# Nanobody variants against a polyketide cyclase family protein

An arginine stands on a helix of the target, its long, positively charged side chain flanked in sequence by a leucine and a phenylalanine. The target is a polyketide cyclase/dehydrase/lipid transport protein from Pseudonocardiaceae, and the binder is a nanobody (VHH). All structures and outcomes here come from computational prediction and assessment of the interface, and none is measured.

Target sequence: MSARPAPVTATPSRIVDLVTHNTVEILAEPADIWPFLLDTDSWKQGAKPTWESGEPNAVGEVRVARAVIDGVEYALTVETVVLDPPHRKVVKLLTGSPEDPGWAAWQLVPLGRSTLVSYDVYSRHDIADAGMTTGDYRAANRLRFDAELAELTRLVEKPG

Starting binder sequence: EVQLLESGGGEVQPGGSLRLSCAASGFTFSLKAMSWYRQAPGKQREWVSTIDSNGLYIYAESVKGRFTISRDNAKNTLYLQMSSLRAEDTAVYYCAASAFSGVPSFKPNYWGQGTLVTVKP

The predicted pose of the binder on its target:
């Protein structure tokens, strides 16, 4: 039996735009990095969406992660909208409100012996019940994405 | 049934240290992001720190450099090592678990009952 801290009054809506741009240079060709972007569930933090519909690894593929909070079902829906292997993948992000979707974009640019990997996220979130300042929310996500790019680098550059 | 039970709270002087623990049961602990939150009297709940299932940890700016979050998956236990405590750290501290920690605006799915930390003036 878990107790939830109660607010003194109902919490007003607080919408925050998350706009991040994170990059890393990985000592590998785009083709060696690309398979990790098709299987982000194996290494990337956050919700772990599973296949819902559409052709796997194709434009139109939909994956969904679901949770129940206080008896209410929430979903994170991820739809692939651009897929240009091995260079670019864009997904649309739905967090329970279809009229205000976000997106996340991967871009792999070859630099000869290495690849510049870019990860861009644009989304709007209601963080009223998150318990975070706007600054903490944005900083935490920027640091998380940097850490995820560091993990991707480790996995790609790891021998074996 | 999911249960989270905090312990380790108490009274300390400014500059002191405490270590909080959270015993978890009723779910696969190693697969969940775990968080600490706190709530001072008359204030809204405040996020303190999160550690994800891969061991990545993130802190609120107000506690960075003073608090250390950790987990022991073999013991199903979450920890918060607090040092250089200040009066503004006085609060009930809550352990929480969430499938969406660190990215979406959705709240933790499960909460503990809390443990009181009091930093004397």
């Amino acid at each position: 039996m878990s107790a939830r801290p109660a607010p003194v009054t109902a919490t007003p809506s607080r919408i925050v735009d998350l706009v991040t741009h994170n990059t890393v240079e990985i000592l590998a060709e785009p083709a060696d990095i690309w398979p990790f972007l098709l299987d982000t569930d194996s290494w990337k933090q956050g919700a772990k969406p599973t296949w819902e519909s559409g052709e796997p690894n194709a434009v139109g593929e939909v994956r969904v992660a679901r949770a129940v909070i206080d008896g209410v079902e929430y979903a994170l829906t991820v739809e692939t909208v651009v897929l240009d292997p091995p260079h670019r993948k864009v997904v649309k992000l739905l967090t329970g409100s279809p009229e205000d979707p976000g997106w996340a974009a991967w871009q792999l640019v070859p630099l000869g012996r290495s690849t510049l990997v870019s990860y861009d996220v644009y989304s709007r979130h209601d963080i009223a019940d998150a318990g975070m300042t706007t600054g903490d929310y944005r900083a935490a996500n920027r640091l998380r994405f940097d850490a995820e790019l560091a993990e991707l680098t480790r996995l790609v550059e790891k021998p074996g | 049934e999911v249960q989270l039970l905090e312990s380790g709270g108490g009274e300390v002087q400014p500059g002191g240290s405490l270590r909080l623990s959270c015993a978890a049961s009723g779910f696969t602990f190693s697969l969940k992001a775990m968080s600490w939150y706190r709530q001072a009297p008359g204030k809204q709940r405040e996020w303190v720190s999160t550690i994800d299932s891969n061991g990545l940890y993130i802190y609120a700016e107000s506690v960075k450099g003073r608090f250390t979050i950790s987990r022991d998956n073999a013991k199903n236990t979450l920890y918060l090592q607090m040092s250089s405590l200040r009066a503004e750290d006085t609060a009930v501290y809550y352990c929480a678990a969430s499938a969406f920690s660190g990215v979406p605006s959705f709240k933790p799915n499960y909460w503990g009952q809390g443990t009181l930390v009091t930093v004397k003036p």

Numbering is sequential along each chain, with no antibody scheme applied, which makes that arginine target R144. In the starting model, binder G102 in CDR3 makes a backbone hydrogen bond to it. In the same loop, F100 rests on target A47 and A67, and K107 forms a salt bridge with target D129. CDR2 residues L56 and I58 meet target A147 and A140, while framework W47 lies against target M132 and D136. Each mutant is built on the running best, initially this design.

## 1. G102L

Mutant G102L, predicted affinity flag: down. The CDR3 glycine hydrogen-bonds through its backbone to target R144, whereas the leucine mutant cannot be placed reliably on the target. With no trustworthy new contacts to inspect, the cause stays open, and G102 is retained.

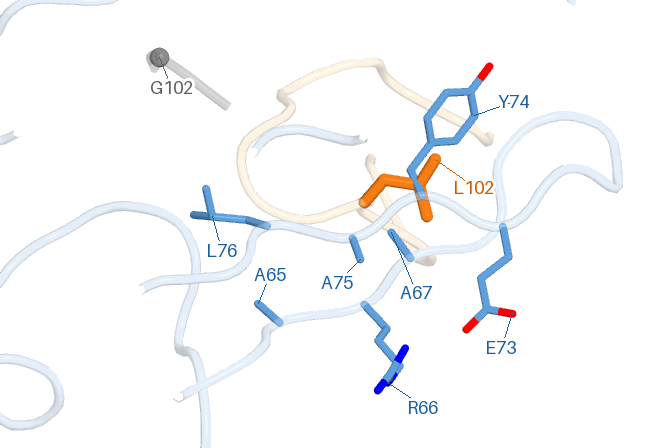
G102L laid onto the earlier design's pose, with the old residue in gray, the new one in orange and target residues, including R66, A67, Y74 and L76, in blue. Dashes in these pictures mark polar contacts in a single prediction; the text follows the consensus of the predictions, so the two can differ.

## 2. P104V

Swapped into the running best, the P104V change leaves predicted binding about the same. The CDR3 proline only grazes target H125 and Y137, while valine settles against target L76 and T95. The added packing may be balanced by the loss of proline's rigidity. The starting design stays.

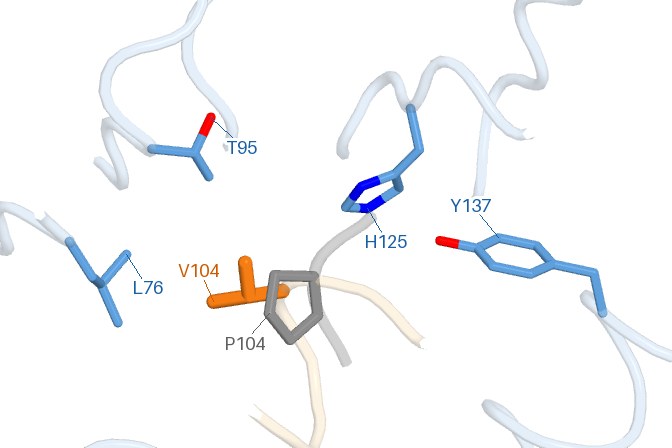
P104V with target L76, T95, H125 and Y137.

## 3. I58L/V103W

Versus the running best, I58L/V103W is predicted to bind about equally well. In CDR2, leucine keeps isoleucine's contact with target A140 and adds L143. In CDR3, tryptophan lies against target R144, which valine scarcely reaches. Binder N109 also gains contact with target I69. The extra contacts bring no net advantage, and neither change is kept.

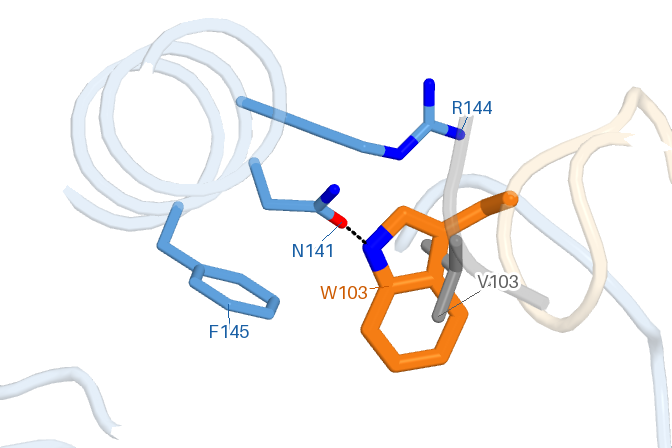
V103W with target N141, R144 and F145.

## 4. S53H

If S53H goes ahead, the running best is expected to be matched as a binder. Serine in CDR2 just brushes target Q45. The larger histidine both leans on that glutamine and hydrogen-bonds to it, and binder N109 again meets target I69. A new hydrogen bond may yield little when it replaces bonds to water. S53 remains.

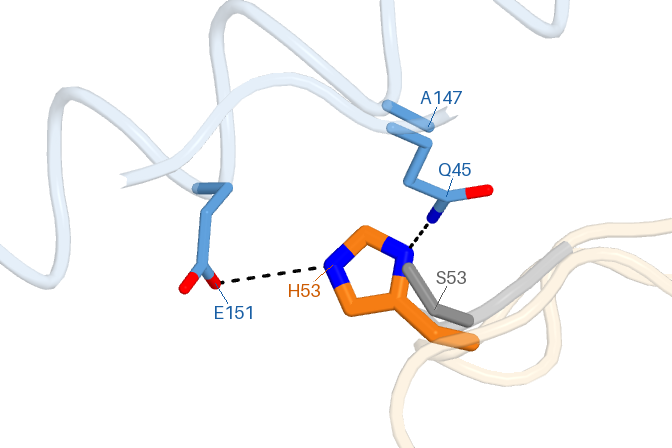
S53H with target Q45, A147 and E151, the old binder laid onto the new pose.

## 5. G102K

Entry for the G102K mutant, computed verdict: equivalent binder. The pose shifts, and glycine's backbone bond to target R144 gives way to glancing contacts between lysine and target A47 and L76. Since a long side chain is tolerated, size alone seems unlikely to explain the leucine result. The change is not carried forward.

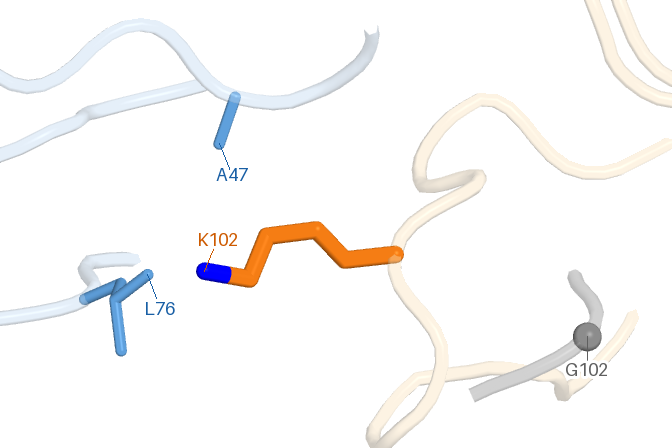
G102K with target A47 and L76, the old binder laid onto the new pose.

## 6. F100W

Mutant F100W, predicted affinity flag: up. Phenylalanine in CDR3 covers target A47 and A67, while tryptophan spreads across the target's strand residues R66, A67, Y74, A75 and L76. Its broader ring plausibly suits this largely nonpolar surface, where short alanine side chains leave room for a flat group.

The pose also shifts, and binder E1, V2 and Q3 pick up contacts with target S2, A3 and M1, respectively, though chain ends are often mobile. F100W becomes the running best.

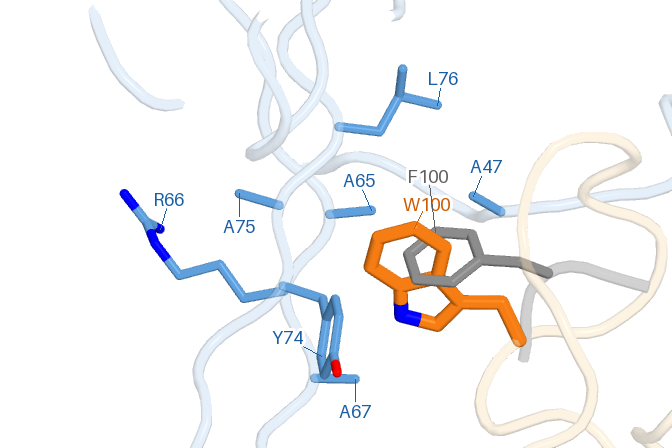
F100W with target A47, A65, R66, A67, Y74, A75 and L76.

## 7. V103A

Swapped into the running best, the V103A change impairs predicted binding. Neither CDR3 side chain does much directly: valine skims target A47, and alanine skims N141 and R144. Farther away, binder Q3 and L4 lose their packing with target M1 and A3, and binder W111 loses a backbone bond to target R4. The effect may be indirect, through the shape of the loop. V103 stays.

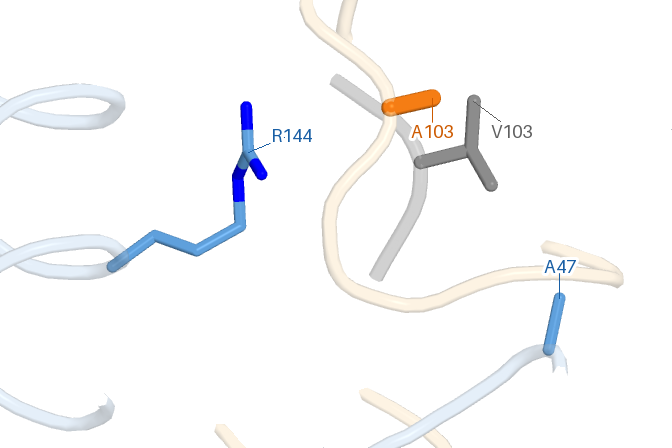
V103A with target A47 and R144.

## 8. S53N/P104F

Versus the running best, S53N/P104F binds about equally well in the prediction. Binder S53 now hydrogen-bonds to target Q45, and asparagine does likewise. In CDR3, proline's backbone bond to target Y137 is replaced by faint contacts between phenylalanine and target H125 and N141. Binder V2 and Q3 also lose their hold on the target's N-terminus. The pair is not adopted.

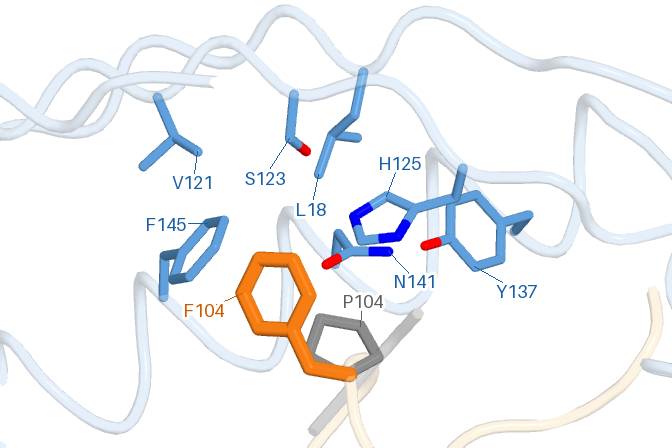
P104F in the double mutant, with target L18, V121, S123, H125, Y137, N141 and F145.

## 9. P104F

If P104F goes ahead alone, the running best is expected to be outperformed. The contacts do not explain why. Proline's backbone bond to target Y137 disappears, phenylalanine finds no consistent partner, and binder E1, V2 and Q3 lose contacts with the target's N-terminus.

This mutant differs from the previous one only at position 53, which suggests that asparagine there cancels the benefit. The running best now carries F100W/P104F.

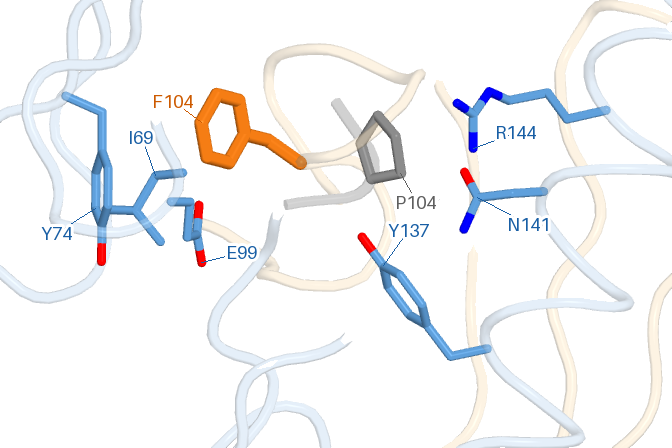
P104F with target I69, Y74, E99, Y137, N141 and R144.

## 10. K107N

Entry for the K107N mutant, computed verdict: impaired binder. The CDR3 lysine pairs with D129 in a target loop, while the shorter, neutral asparagine makes no lasting contact. The pose shifts, and binder N109 loses its hydrogen bond to the backbone of target V68. Giving up these polar links with nothing in return is a likely cause. The running best is unchanged.

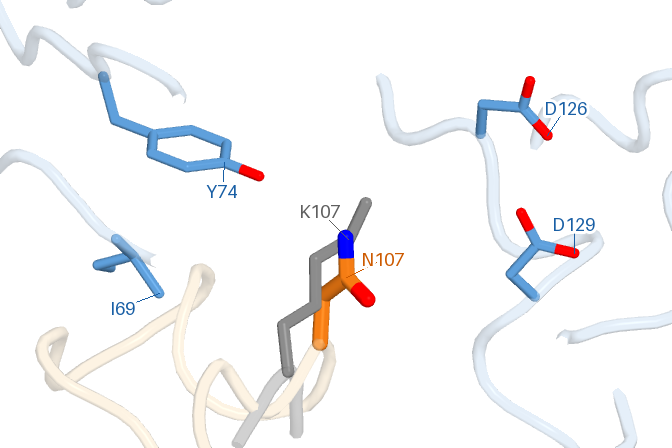
K107N with target I69, Y74, D126 and D129.

## 11. G102F/V103D

Mutant G102F/V103D, predicted affinity flag: flat. Binder position 102 trades its backbone bond to target R144 for phenylalanine packing against target L76. Next to it, a valine in marginal contact with R144 becomes an aspartate close to the similarly charged target E148. Favorable packing and charge repulsion may cancel, but neither change is tested alone, and neither is kept.

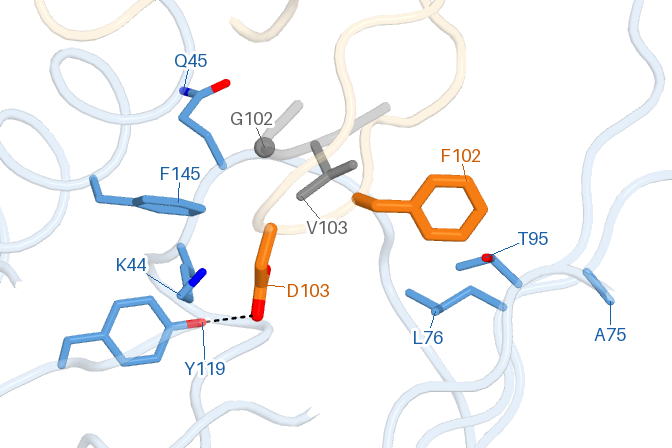
G102F/V103D with target K44, Q45, A75, L76, T95, Y119 and F145, the old binder laid onto the new pose.

## 12. D52E/K107N

Swapped into the running best, the D52E/K107N changes boost predicted binding. Aspartate in CDR2 has no stable partner, but glutamate, longer by a methylene group, forms a salt bridge with target R144. Binder N107 gives up the bridge to target D129 and only brushes Y74, and binder N109 again loses its bond to target V68.

K107N alone is unfavorable on this same background, so the gain most likely comes from glutamate's reach. Both changes enter the running best.

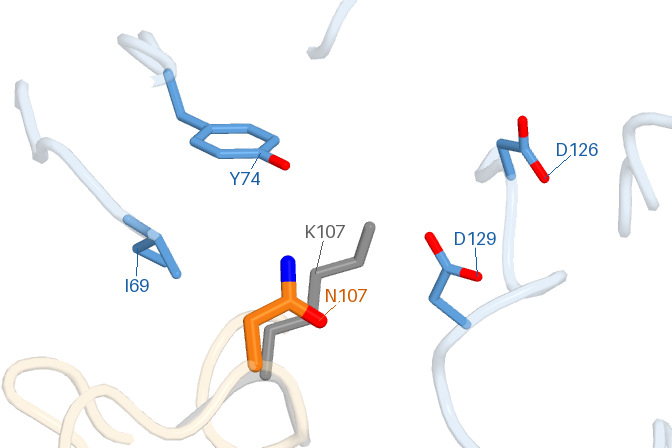
K107N in the double mutant, with target I69, Y74, D126 and D129.

## 13. Y57T

Versus the running best, Y57T is predicted to bind better. Neither tyrosine nor threonine at this CDR2 position touches the target consistently. The new contacts appear in CDR3, where S101 rests on target G46 and forms a backbone-to-backbone hydrogen bond with A47, and binder V103 meets target L76. The smaller, β-branched residue may let the binder's loops settle differently, although the route is unclear. Y57T is carried forward.

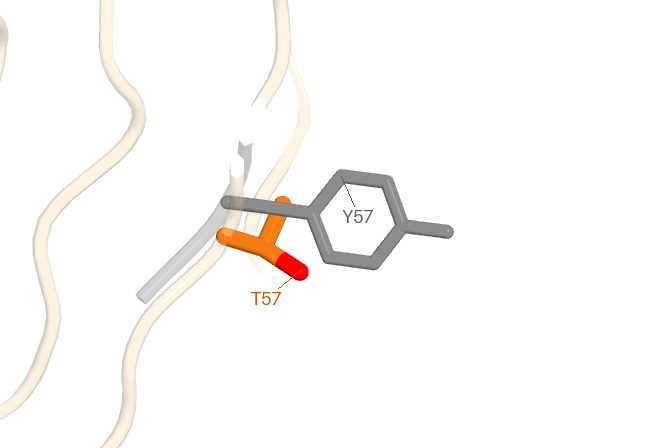
Y57T, with no target residue close enough to be drawn.

## 14. S53D

If S53D goes ahead, the running best is expected to remain the better binder. Aspartate keeps serine's hydrogen bond to target Q45, but the pose shifts. Binder S101 loses target G46 and A47, and binder V103 loses target L76. New contacts from binder R45, Y94 and F104 to target D129, P5 and L76, respectively, apparently do not compensate. A further negative charge beside binder E52 may disturb the arrangement, and S53 is retained.

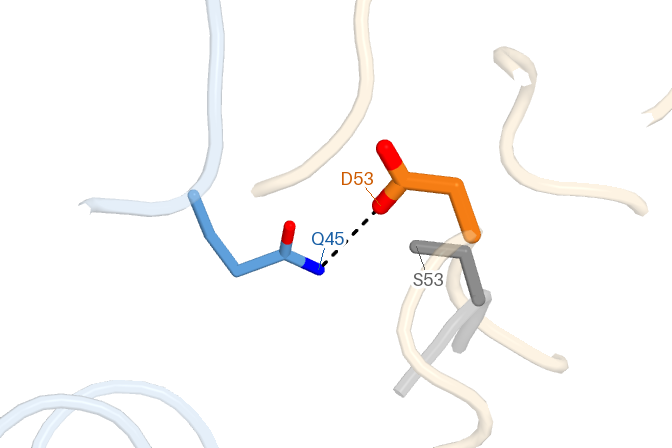
S53D with target Q45.

## 15. F104L

Entry for the F104L mutant, computed verdict: impaired binder. In the running best, binder F104 now occupies a pocket lined by target L18, L93, V121, S123, H125 and F145, with a backbone bond to Y137. Leucine holds no persistent contact there, suggesting that the pocket needs the size or flatness of a ring as well as hydrophobicity.

The pose shifts and binder G102 regains its bond to target R144, but binder A99 leaves target I69, and binder S101 leaves target G46 and A47. F104 stays.

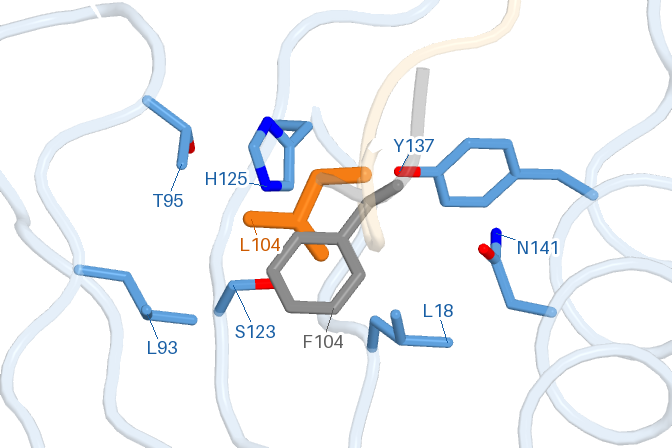
F104L with target L18, L93, T95, S123, H125, Y137 and N141.

## 16. E52D/S53P

Mutant E52D/S53P, predicted affinity flag: sharply down. CDR2 loses both the salt bridge to target R144 and the hydrogen bond to target Q45, and the new residues merely graze Q45. Binder S101 loses target G46 and A47, binder V103 moves from target L76 to F145, and binder Y94 gains target P5.

Aspartate is probably too short for the bridge, while proline lacks serine's hydroxyl and constrains the backbone. Their shares of the loss cannot be separated, and neither is kept.

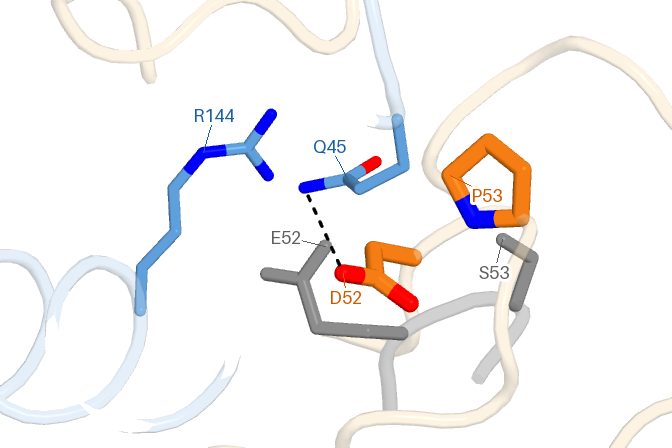
E52D/S53P with target Q45 and R144.

## The final design

The best design overall carries D52E/Y57T/F100W/P104F/K107N. It is predicted to bind far better than the start, and its interface is modelled with confidence.

Final binder sequence: EVQLLESGGGEVQPGGSLRLSCAASGFTFSLKAMSWYRQAPGKQREWVSTIESNGLTIYAESVKGRFTISRDNAKNTLYLQMSSLRAEDTAVYYCAASAWSGVFSFNPNYWGQGTLVTVKP

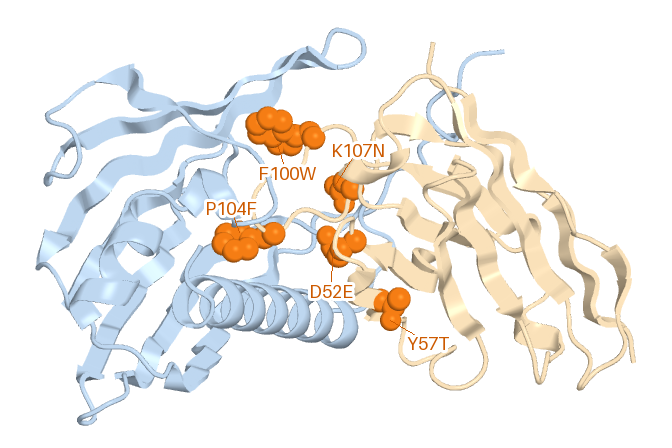
The whole final complex, with the target in pale blue, the binder in pale orange and the side chains that differ from the start as orange spheres.

## What this target wants from a binder

The predictions favor large aromatic side chains in CDR3: tryptophan at 100 across the target's strand surface around A67, Y74 and L76, and phenylalanine at 104 in the pocket bounded by target L18, L93 and F145. Between them, binder S101 pairs its backbone with target A47, and binder V103 covers target L76. Binder W47, L56, I58 and F106 add packing along the target's stretch from M132 to A147, although none of these is varied alone.

In CDR2, the models favor glutamate at 52, long enough to reach target R144, and a neutral hydrogen-bonding residue at 53 facing target Q45, where nothing tried surpasses serine. Threonine is preferred to tyrosine at 57, apparently for indirect reasons. Binder N107 comes along with E52 and shows no benefit of its own.

The predictions argue against leucine at binder position 102 or 104, alanine at 103, aspartate at 53 and especially the E52D/S53P pair. Added contacts at 53, 58, 102 and 103 often leave predicted binding unchanged, so a further change is best judged by whether it also preserves the aromatic packing and the salt bridge to target R144.